# Editing a minibinder against a PaaI family thioesterase

The target is a PaaI family thioesterase from a Chloroflexota bacterium. The site is a helical surface beside an exposed β-strand, and the 63-residue binder approaches it with a strand and two helices.

Target sequence: MPVPDLDDWLGRWETAAHRALGLRGETIESGYSSFTVERPDGADDMLLRSAINIAADIAAISAVQARIEEGVQMPNGTAELHLSFIGEPPDVTTVDARVIHWTDYTAHLELQARTPDGELAAVGLTTYSLRPLSPGGGQSS

Starting binder: QFFQYSFSKEQLVFALLELLSFFLKKPDVTPEQKKELRESFRKIMRRMFANHSEFEYLIDKVQ

Folding the sequences together gives this model.
């Protein structure tokens, strides 16, 4: 199954939060996604770092969901996410998440946040929990 | 059973609640917009935890 319609997938449930966070999806593919996030009006650097962390998590979730094969695994939620900022967070950031390792129970993703000029602003890692669907052994979920 | 905490999960929940609080306190936000914000942020939390609902009640407690 190809990647879901980006506009439908993003706009249907994220209208208020996406507007508030200045969050826009740029690319969603199997195992990769990219989102742009803008400093919310009036937000200080601490709150902006929080917004960038949320954008990174959304990117990771989107990359994982676009890769999950229906009937094979179920999403089970973000297990860990760490971003290290390389200084003050920029007003506009593009965050990408890329699957670098995939197992029956865990997806591992690399995170990068960059300025519009392409300069690295943050780097990180996240793990996303997966639950295998067993043909005859487990409970449905 | 036991839900698993990692400091990353708690930081994400805290970050989300901080952001929601910030937006709910803006001077021009109507009651309908507050409801939309809470619901939208609740959906984000559901995606973070794959519909495990242990933290969702916190969305309703943010002022």
């Amino acid at each position: 199954m190809p990647v879901p319609d980006l506009d439908d997938w993003l706009g249907r449930w994220e209208t208020a939060a996406h507007r508030a966070l200045g969050l826009r999806g740029e690319t969603i593919e199997s195992g990769y996604s990219s989102f742009t996030v803008e400093r919310p009006d009036g937000a200080d650097d601490m709150l902006l770092r929080s917004a960038i962390n949320i954008a990174a998590d959304i990117a990771a979730i989107s990359a994982v969901q676009a890769r999950i094969e229906e009937g094979v695994q179920m999403p089970n939620g973000t297990a860990e996410l760490h971003l290290s900022f390389i200084g003050e967070p920029p007003d506009v950031t593009t965050v990408d998440a890329r699957v670098i390792h995939w197992t029956d129970y865990t997806a591992h993703l690399e995170l990068q946040a960059r300025t519009p000029d392409g300069e690295l602003a943050a780097v990180g890692l996240t793990t996303y929990s997966l639950r295998p669907l067993s043909p005859g052994g487990g409970q449905s979920s | 059973q036991f839900f698993q905490y990692s400091f990353s999960k708690e930081q994400l929940v805290f970050a989300l609640l901080e952001l929601l609080s910030f937006f709910l306190k803006k001077p021009d936000v109507t009651p309908e917009q507050k409801k939309e914000l809470r619901e939208s942020f609740r959906k984000i939390m559901r995606r973070m935890f794959a519909n495990h609902s242990e933290f969702e009640y916190l969305i309703d407690k943010v002022q």

On the target, the helices present nonpolar side chains such as Leu21, Leu47, Ile54 and Ile58, while the strand offers backbone hydrogen bonds around Leu81 to Phe85. Each round edits the template, meaning the best design so far, and is compared with it. All structures and binding effects here come from computation, with no experimental measurement.

## 1. What do F23W and S40V do?

Prediction: The pair is harmful, so the template stays.

In the binder's first helix, Phe23 rests against the target's Ala20, Leu21 and Pro40. Tryptophan gains a hydrogen bond to the Ala20 backbone but leaves Leu21. In the second helix, valine lacks the hydroxyl of Ser40 and loses its hold on target Ala17. Neighbouring contacts shift too, suggesting that the bulkier pair fits this patch less well.

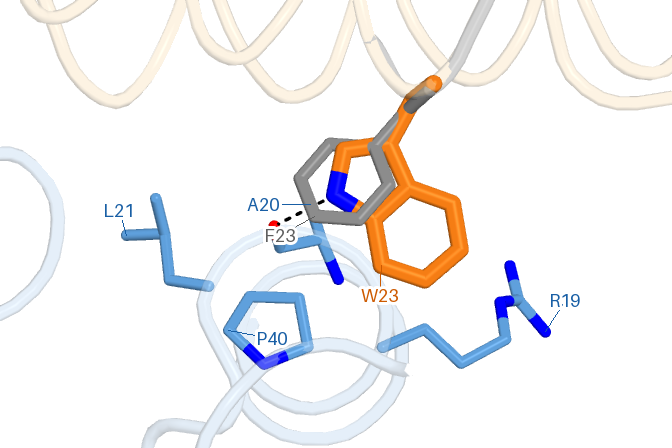
F23W beside target Arg19, Ala20, Leu21 and Pro40, with the old side chain gray, the new one orange and target residues blue. In every panel, a dashed line is a polar contact in that particular model; only those that persist from model to model count as bonds in the text.

## 2. How does the binder take F3Y and A50P?

Prediction: Together they are helpful, and both enter the template.

Binder Phe3 has no steady contact, whereas Tyr3 pairs backbone to backbone with target Phe85, and binder Gln1 now pairs with Gly87. In the loop after the second helix, Pro50 keeps alanine's contact with target Asn76 and adds Gly77. Longer strand pairing and a stiffer loop could each contribute.

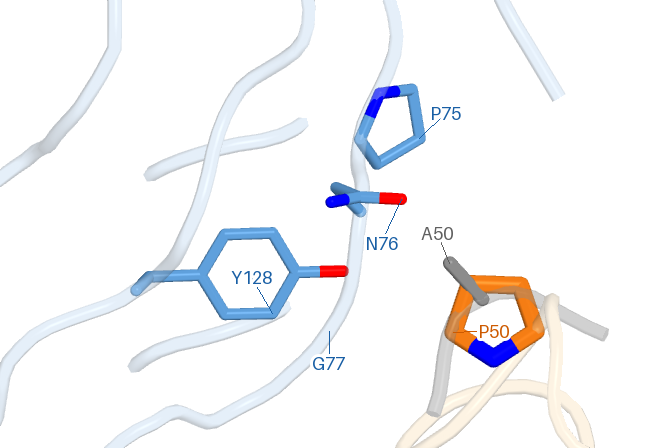
A50P with target Pro75, Asn76, Gly77 and Tyr128.

## 3. What comes of L12K and M48L?

Prediction: These edits are harmful and are dropped.

Lys12, in the binder's first helix, trades leucine's contact with target Thr78 for a salt bridge to Asp57. Binder Met48 lies across target Ile54, Asp57 and Ile61 and makes a backbone hydrogen bond with Thr78; leucine retains only Asp57. The salt bridge apparently cannot repay the lost packing.

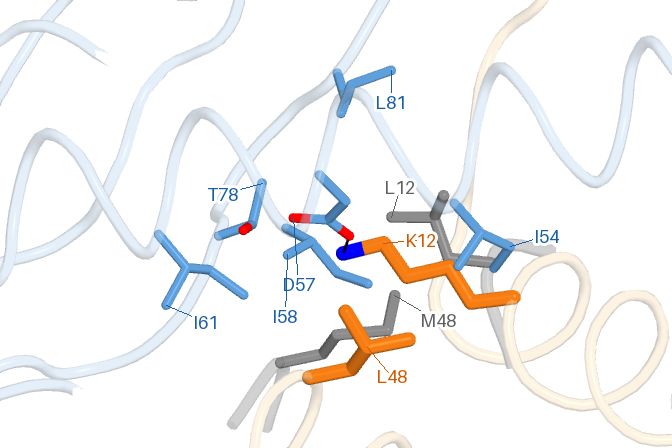
M48L and L12K among target Ile54, Asp57, Ile58, Ile61, Thr78 and Leu81.

## 4. Do S40G and K43E change anything?

Prediction: They are harmless but bring no gain, so neither is kept.

Both sit in the binder's second helix. Gly40 gives up serine's hydrogen bond to target Ala17 and only grazes the surface, while Glu43 loses lysine's contact with Trp13. Those contacts seem dispensable, though binder Phe41 may compensate by reaching target Leu21.

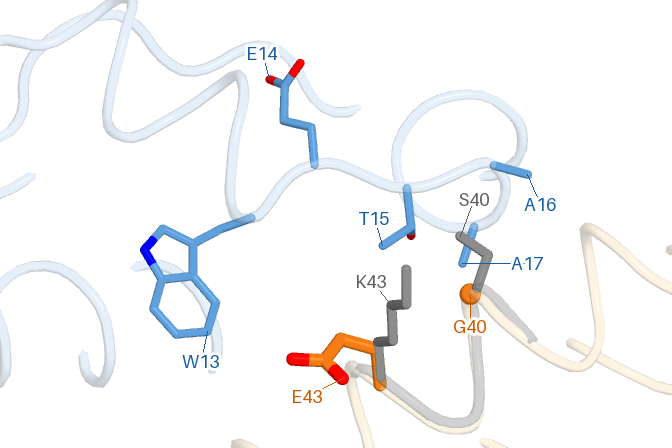
S40G and K43E near target Trp13, Thr15, Ala16 and Ala17.

## 5. What about Q4N with F41L?

Prediction: This combination is very harmful and is set aside.

On the binder's strand, Gln4 brushes target Leu83 and Ser84, and the shorter asparagine has no steady contact. Leu41, in the second helix, meets target Ala17 just as phenylalanine does. Binder Ser6 loses its hydrogen bond to His82 and binder Phe23 leaves Leu21, but these changes hardly explain so large a drop.

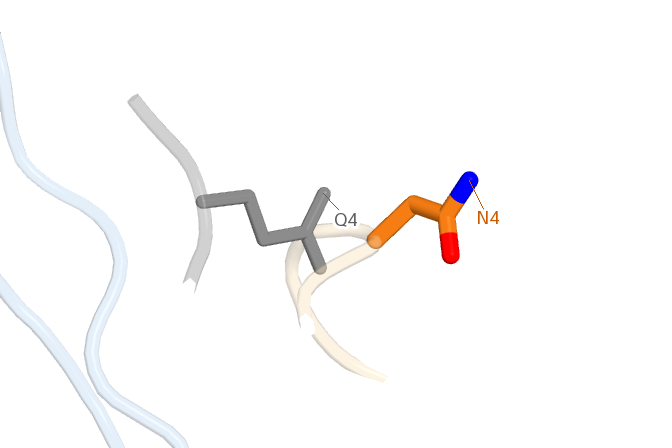
Q4N, with the old binder laid onto the new pose and no target residue close enough to draw.

## 6. How do L12F and F41Y fare?

Prediction: Strongly harmful; the template is unchanged.

Binder Leu12 normally touches target Thr78, and binder Phe41 touches Ala17. After the edits, the binder cannot be placed with confidence, so there are no new contacts to interpret. A ring at 12 or a hydroxyl at 41 might crowd the interface, but that is conjecture.

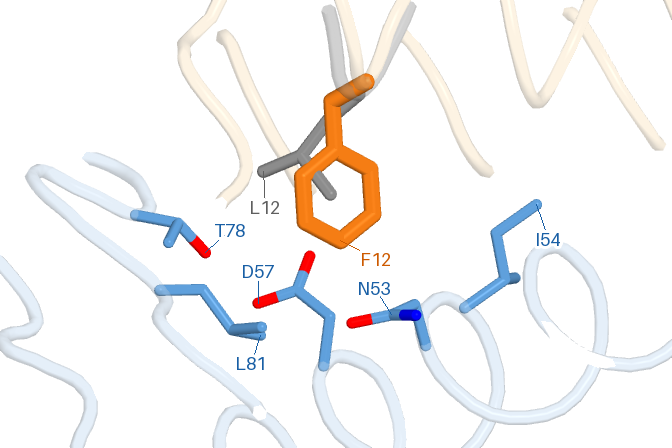
L12F with target Asn53, Ile54, Asp57, Thr78 and Leu81.

## 7. What follows from F22L and I44H?

Prediction: The edits are very harmful and go no further.

In the template, Phe22 of the first helix covers target Gly42, Ala43 and Leu47, and Ile44 of the second meets Ile58. The edited binder has no reliable pose. Shrinking one hydrophobic side chain while making the other polar could loosen both helices.

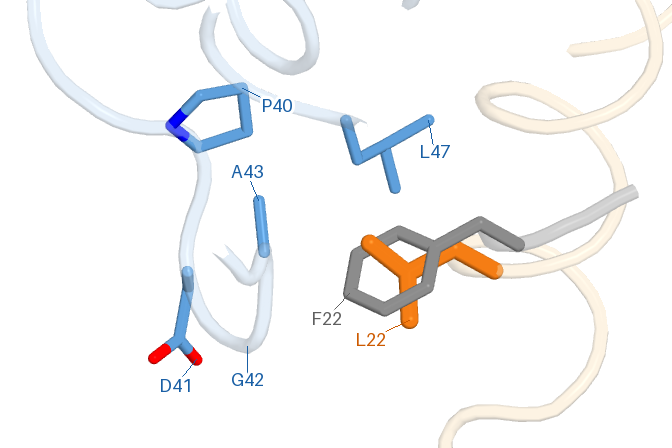
F22L beside target Pro40, Asp41, Gly42, Ala43 and Leu47.

## 8. What is the effect of Q4H and A15V?

Prediction: The pair is helpful and becomes part of the template.

Where glutamine only skims the target strand, binder His4 hydrogen-bonds to Ser84. In the first helix, Val15 settles against target Ser50 and Ile54, which alanine scarcely reaches. Binder Tyr5 also gains a hydrogen bond to target Arg49 and contact with Asn53. Both edits plausibly take up slack at the interface.

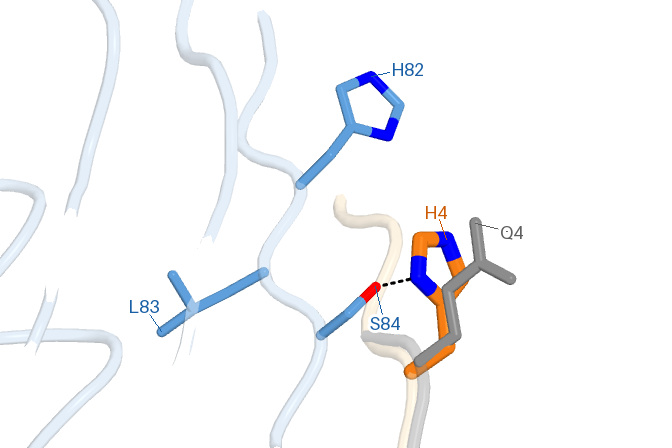
Q4H alongside target His82, Leu83 and Ser84.

## 9. Where do F2P and L16Y lead?

Prediction: They are severely harmful, and both are discarded.

Near the binder's N-terminus, proline loses the contact of Phe2 with target Ile86. Tyr16, in the first helix, keeps leucine's contact with target Ile54 and adds a hydrogen bond to Asp57. However, binder Ile44 leaves Ile58 and binder Phe49 leaves Thr78, so the larger ring may be displacing its neighbours.

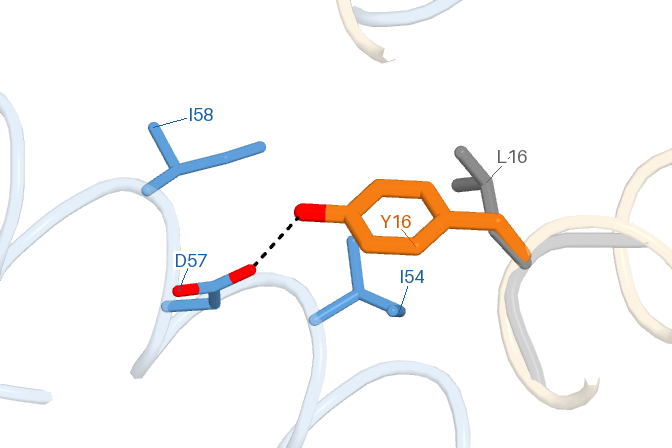
L16Y with target Ile54, Asp57 and Ile58.

## 10. How do K26F and R47F compare with the template?

Prediction: The two are harmless, with no advantage, and the template stands.

Lys26, in the loop between the binder's helices, forms a salt bridge and a hydrogen bond with target Asp41; phenylalanine merely leans on it. In the second helix, Phe47 loses arginine's hydrogen bond to target Gln65 but adds Ile58 to its contacts with Trp9 and Ile61. A loss and a gain may be cancelling.

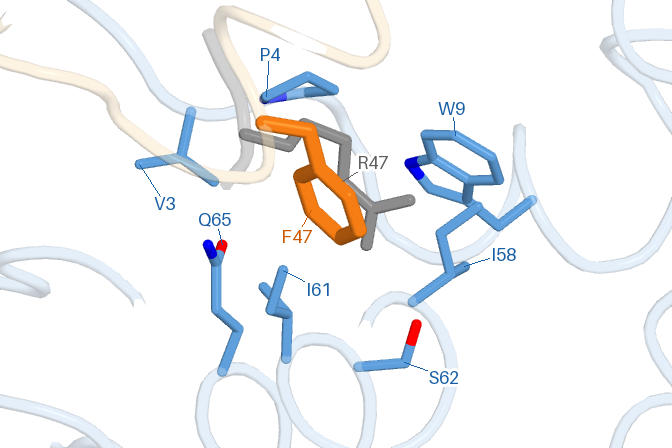
R47F among target Trp9, Ile58, Ile61 and Gln65.

## 11. What happens with Y5L and F23L?

Prediction: Replacing both rings is highly harmful, so they stay.

Binder Leu5 preserves tyrosine's packing and its backbone pairing with target Leu83, but cannot hydrogen-bond to Arg49 through its side chain. Binder Leu23 falls short of target Pro40, and the nearby Lys26 loses its salt bridge to Asp41. Leucine may simply lack the reach needed at one or both positions.

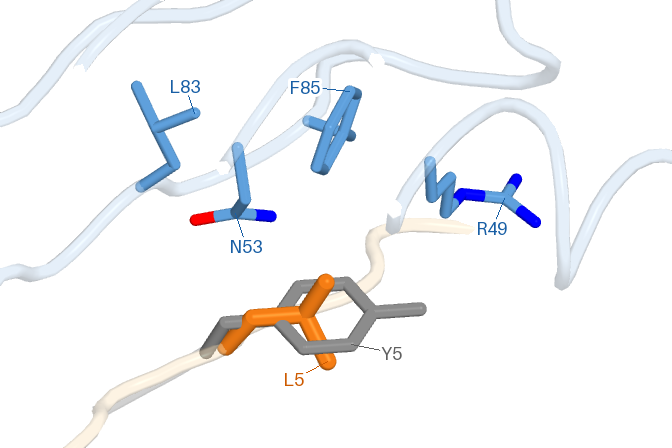
Y5L with target Arg49, Asn53, Leu83 and Phe85.

## 12. What do F7W and L37I bring?

Prediction: This pair is very harmful and is not adopted.

On the binder's strand, Trp7 keeps phenylalanine's contacts and adds a hydrogen bond to target Asn53 and packing against Leu81. Yet binder Tyr5 loses Asn53 and its hydrogen bond to Arg49, perhaps crowded out by the indole. In the second helix, Ile37 loses leucine's contact with target Ala16.

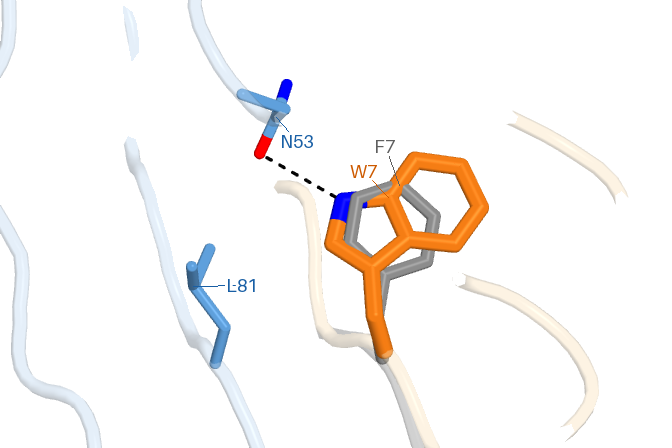
F7W next to target Asn53 and Leu81.

## 13. And L37I with F49H?

Prediction: The result is harmful, leaving the template as it is.

Binder Ile37 again misses target Ala16, and His49, in the loop after the second helix, loses phenylalanine's contact with Thr78. Isoleucine branches close to the backbone, which may cost it reach and helix stability. Both rounds with L37I include another edit, so its share is uncertain.

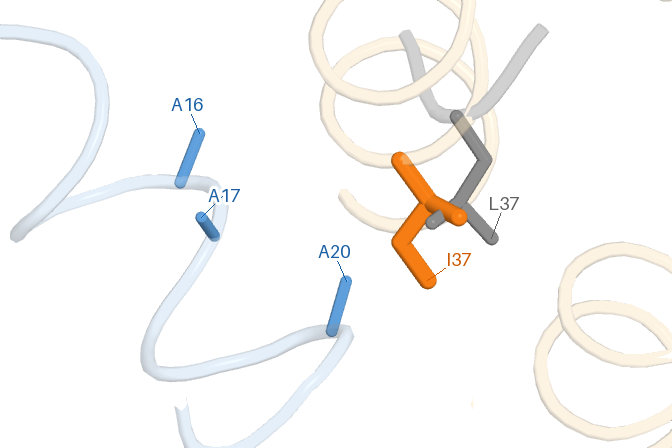
L37I near target Ala16, Ala17 and Ala20.

## 14. What is the outcome of S40N and P50W?

Prediction: The edits are markedly harmful, and neither is retained.

Binder Asn40 touches target Ala16 but, unlike serine, not Ala17. Binder Trp50 leaves proline's spot on target Asn76 and Gly77 for Met74 and Pro75. Binder Tyr5 and Lys26 also lose polar contacts, hinting that the added bulk shifts the whole binder.

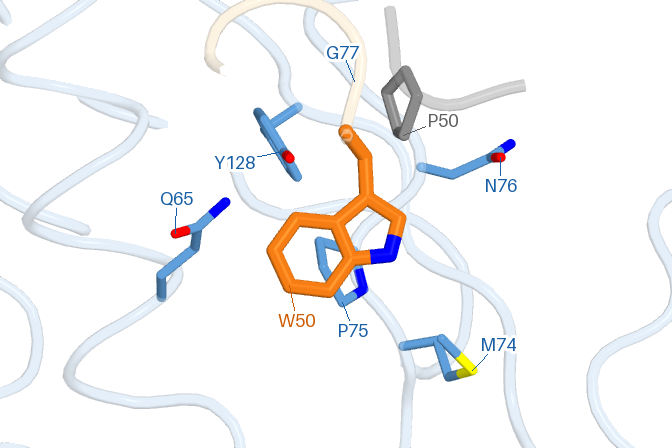
P50W with target Met74, Pro75, Asn76 and Gly77.

## 15. Do F2Y and E18M matter?

Prediction: They are harmless, but the template gains nothing and stays.

Binder Tyr2 loses phenylalanine's contact with target Ile86 and only brushes Phe85. In the first helix, Met18 skims target Ser50 just as glutamate does. Both positions look peripheral, which would explain the tolerance.

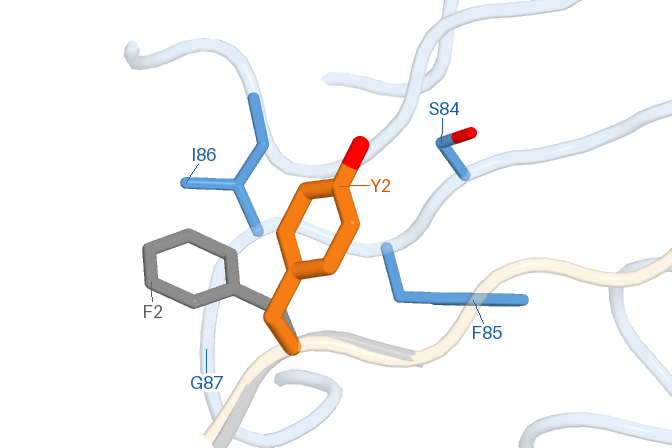
F2Y beside target Ser84, Phe85, Ile86 and Gly87.

## 16. How does the strand respond to H4A and Y5I?

Prediction: These neighbouring edits are harmful and are left out.

Binder Ala4 cannot make histidine's hydrogen bond to target Ser84. Ile5 loses tyrosine's contacts with target Arg49, Asn53, Leu83 and Phe85, and merely grazes His82. Binder Tyr3 also unpairs from Phe85, suggesting that these side chains help keep the strand seated.

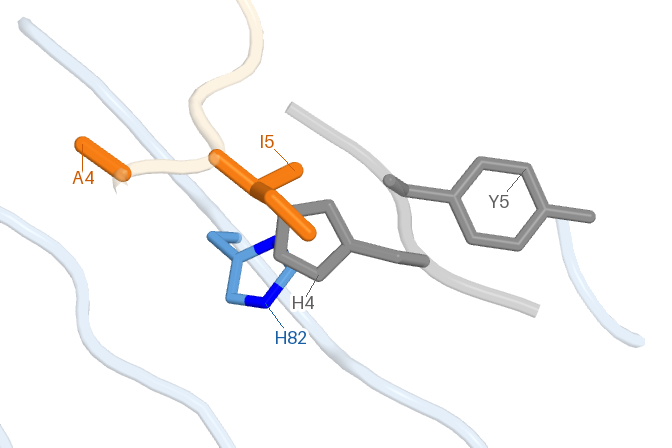
Y5I and H4A near target His82, with the old binder laid onto the new pose.

## 17. What do F7L and R47F do together?

Prediction: They are helpful, and the template takes both.

Binder Leu7 keeps phenylalanine's contact with target Asn53 and its backbone pairing with Leu81. Binder Phe47 again trades the Gln65 hydrogen bond for a nonpolar seat on target Trp9, Ile58 and Ile61, and binder Met48 regains Ile54. That packing may explain the gain, but R47F gives no net benefit alongside K26F, so neither edit earns sole credit.

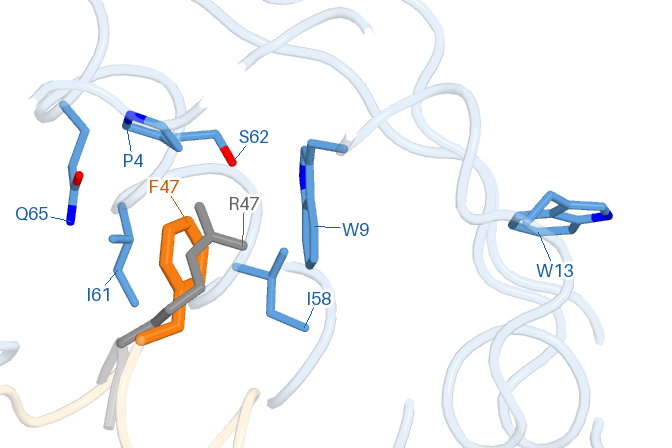
R47F with target Trp9, Trp13, Ile58, Ile61 and Gln65.

## 18. How do F2P and L16Y behave on this template?

Prediction: The pair is harmful here too, and is dropped.

Binder Pro2 only grazes target Phe85 and Ile86, and Tyr16 again adds a hydrogen bond to Asp57. Binder Phe47 loses Ile58, while Met48 moves from Ile54 to Ile58 and loses its backbone bond with Thr78. Since round 15 tolerates losing the Ile86 contact, crowding by Tyr16 is a reasonable suspect, though proline's rigid backbone could also matter.

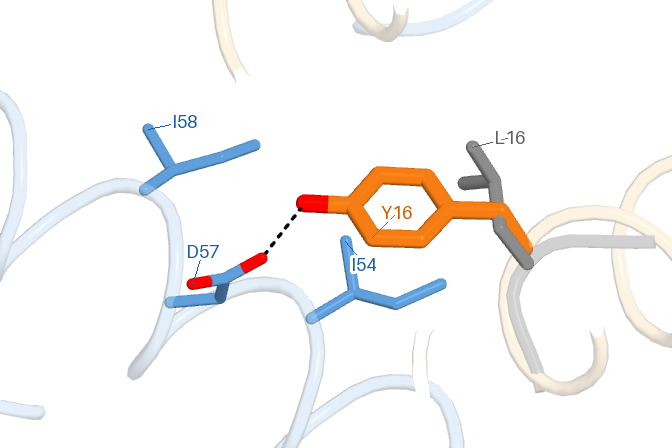
L16Y beside target Ile54, Asp57 and Ile58.

## What this target wants

The best design comes from round 17 and carries F3Y, Q4H, F7L, A15V, R47F and A50P. It is predicted to be far better than the starting binder, with a confidently modelled interface.

Final binder: QFYHYSLSKEQLVFVLLELLSFFLKKPDVTPEQKKELRESFRKIMRFMFPNHSEFEYLIDKVQ

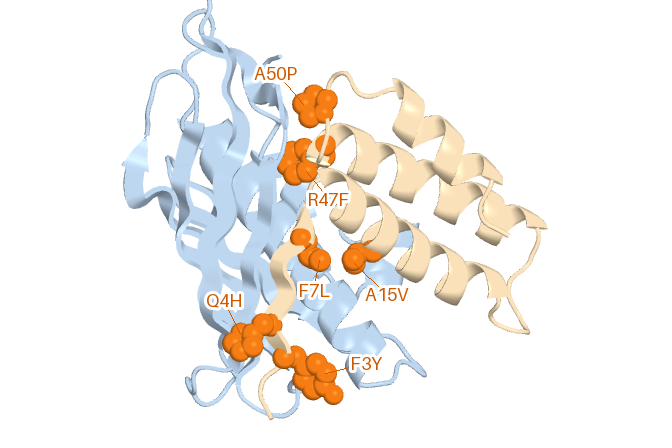
The whole final complex, with the target pale blue, the binder pale orange and side chains that differ from the start as orange spheres.

The predictions favor a binder strand whose Tyr3, Tyr5 and Leu7 pair with the backbone of target Phe85, Leu83 and Leu81. Side-chain hydrogen bonds reinforce it, from binder His4 to Ser84 and from Tyr5 to Arg49.

On the helices, they favor well-fitted hydrophobic side chains. Binder Val15, Leu16 and Leu19 gather around target Ile54, Phe22 and Phe23 cover the patch formed by Leu47, Leu21 and Pro40, and Ile44, Phe47 and Met48 meet the surface around Ile58 and Ile61. Binder Leu12 and Phe49 hold target Thr78, Leu37 reaches Ala16, and Pro50 sits against Asn76. Position 40 seems best kept small, while 18 and 43 appear tolerant.

Because the edits come in pairs, the cautions are tentative. The predictions disfavor larger rings at binder positions 7, 12, 16, 23 and 50, leucine in place of the rings at 5, 22, 23 and 41, and new polar contacts gained at the expense of existing packing.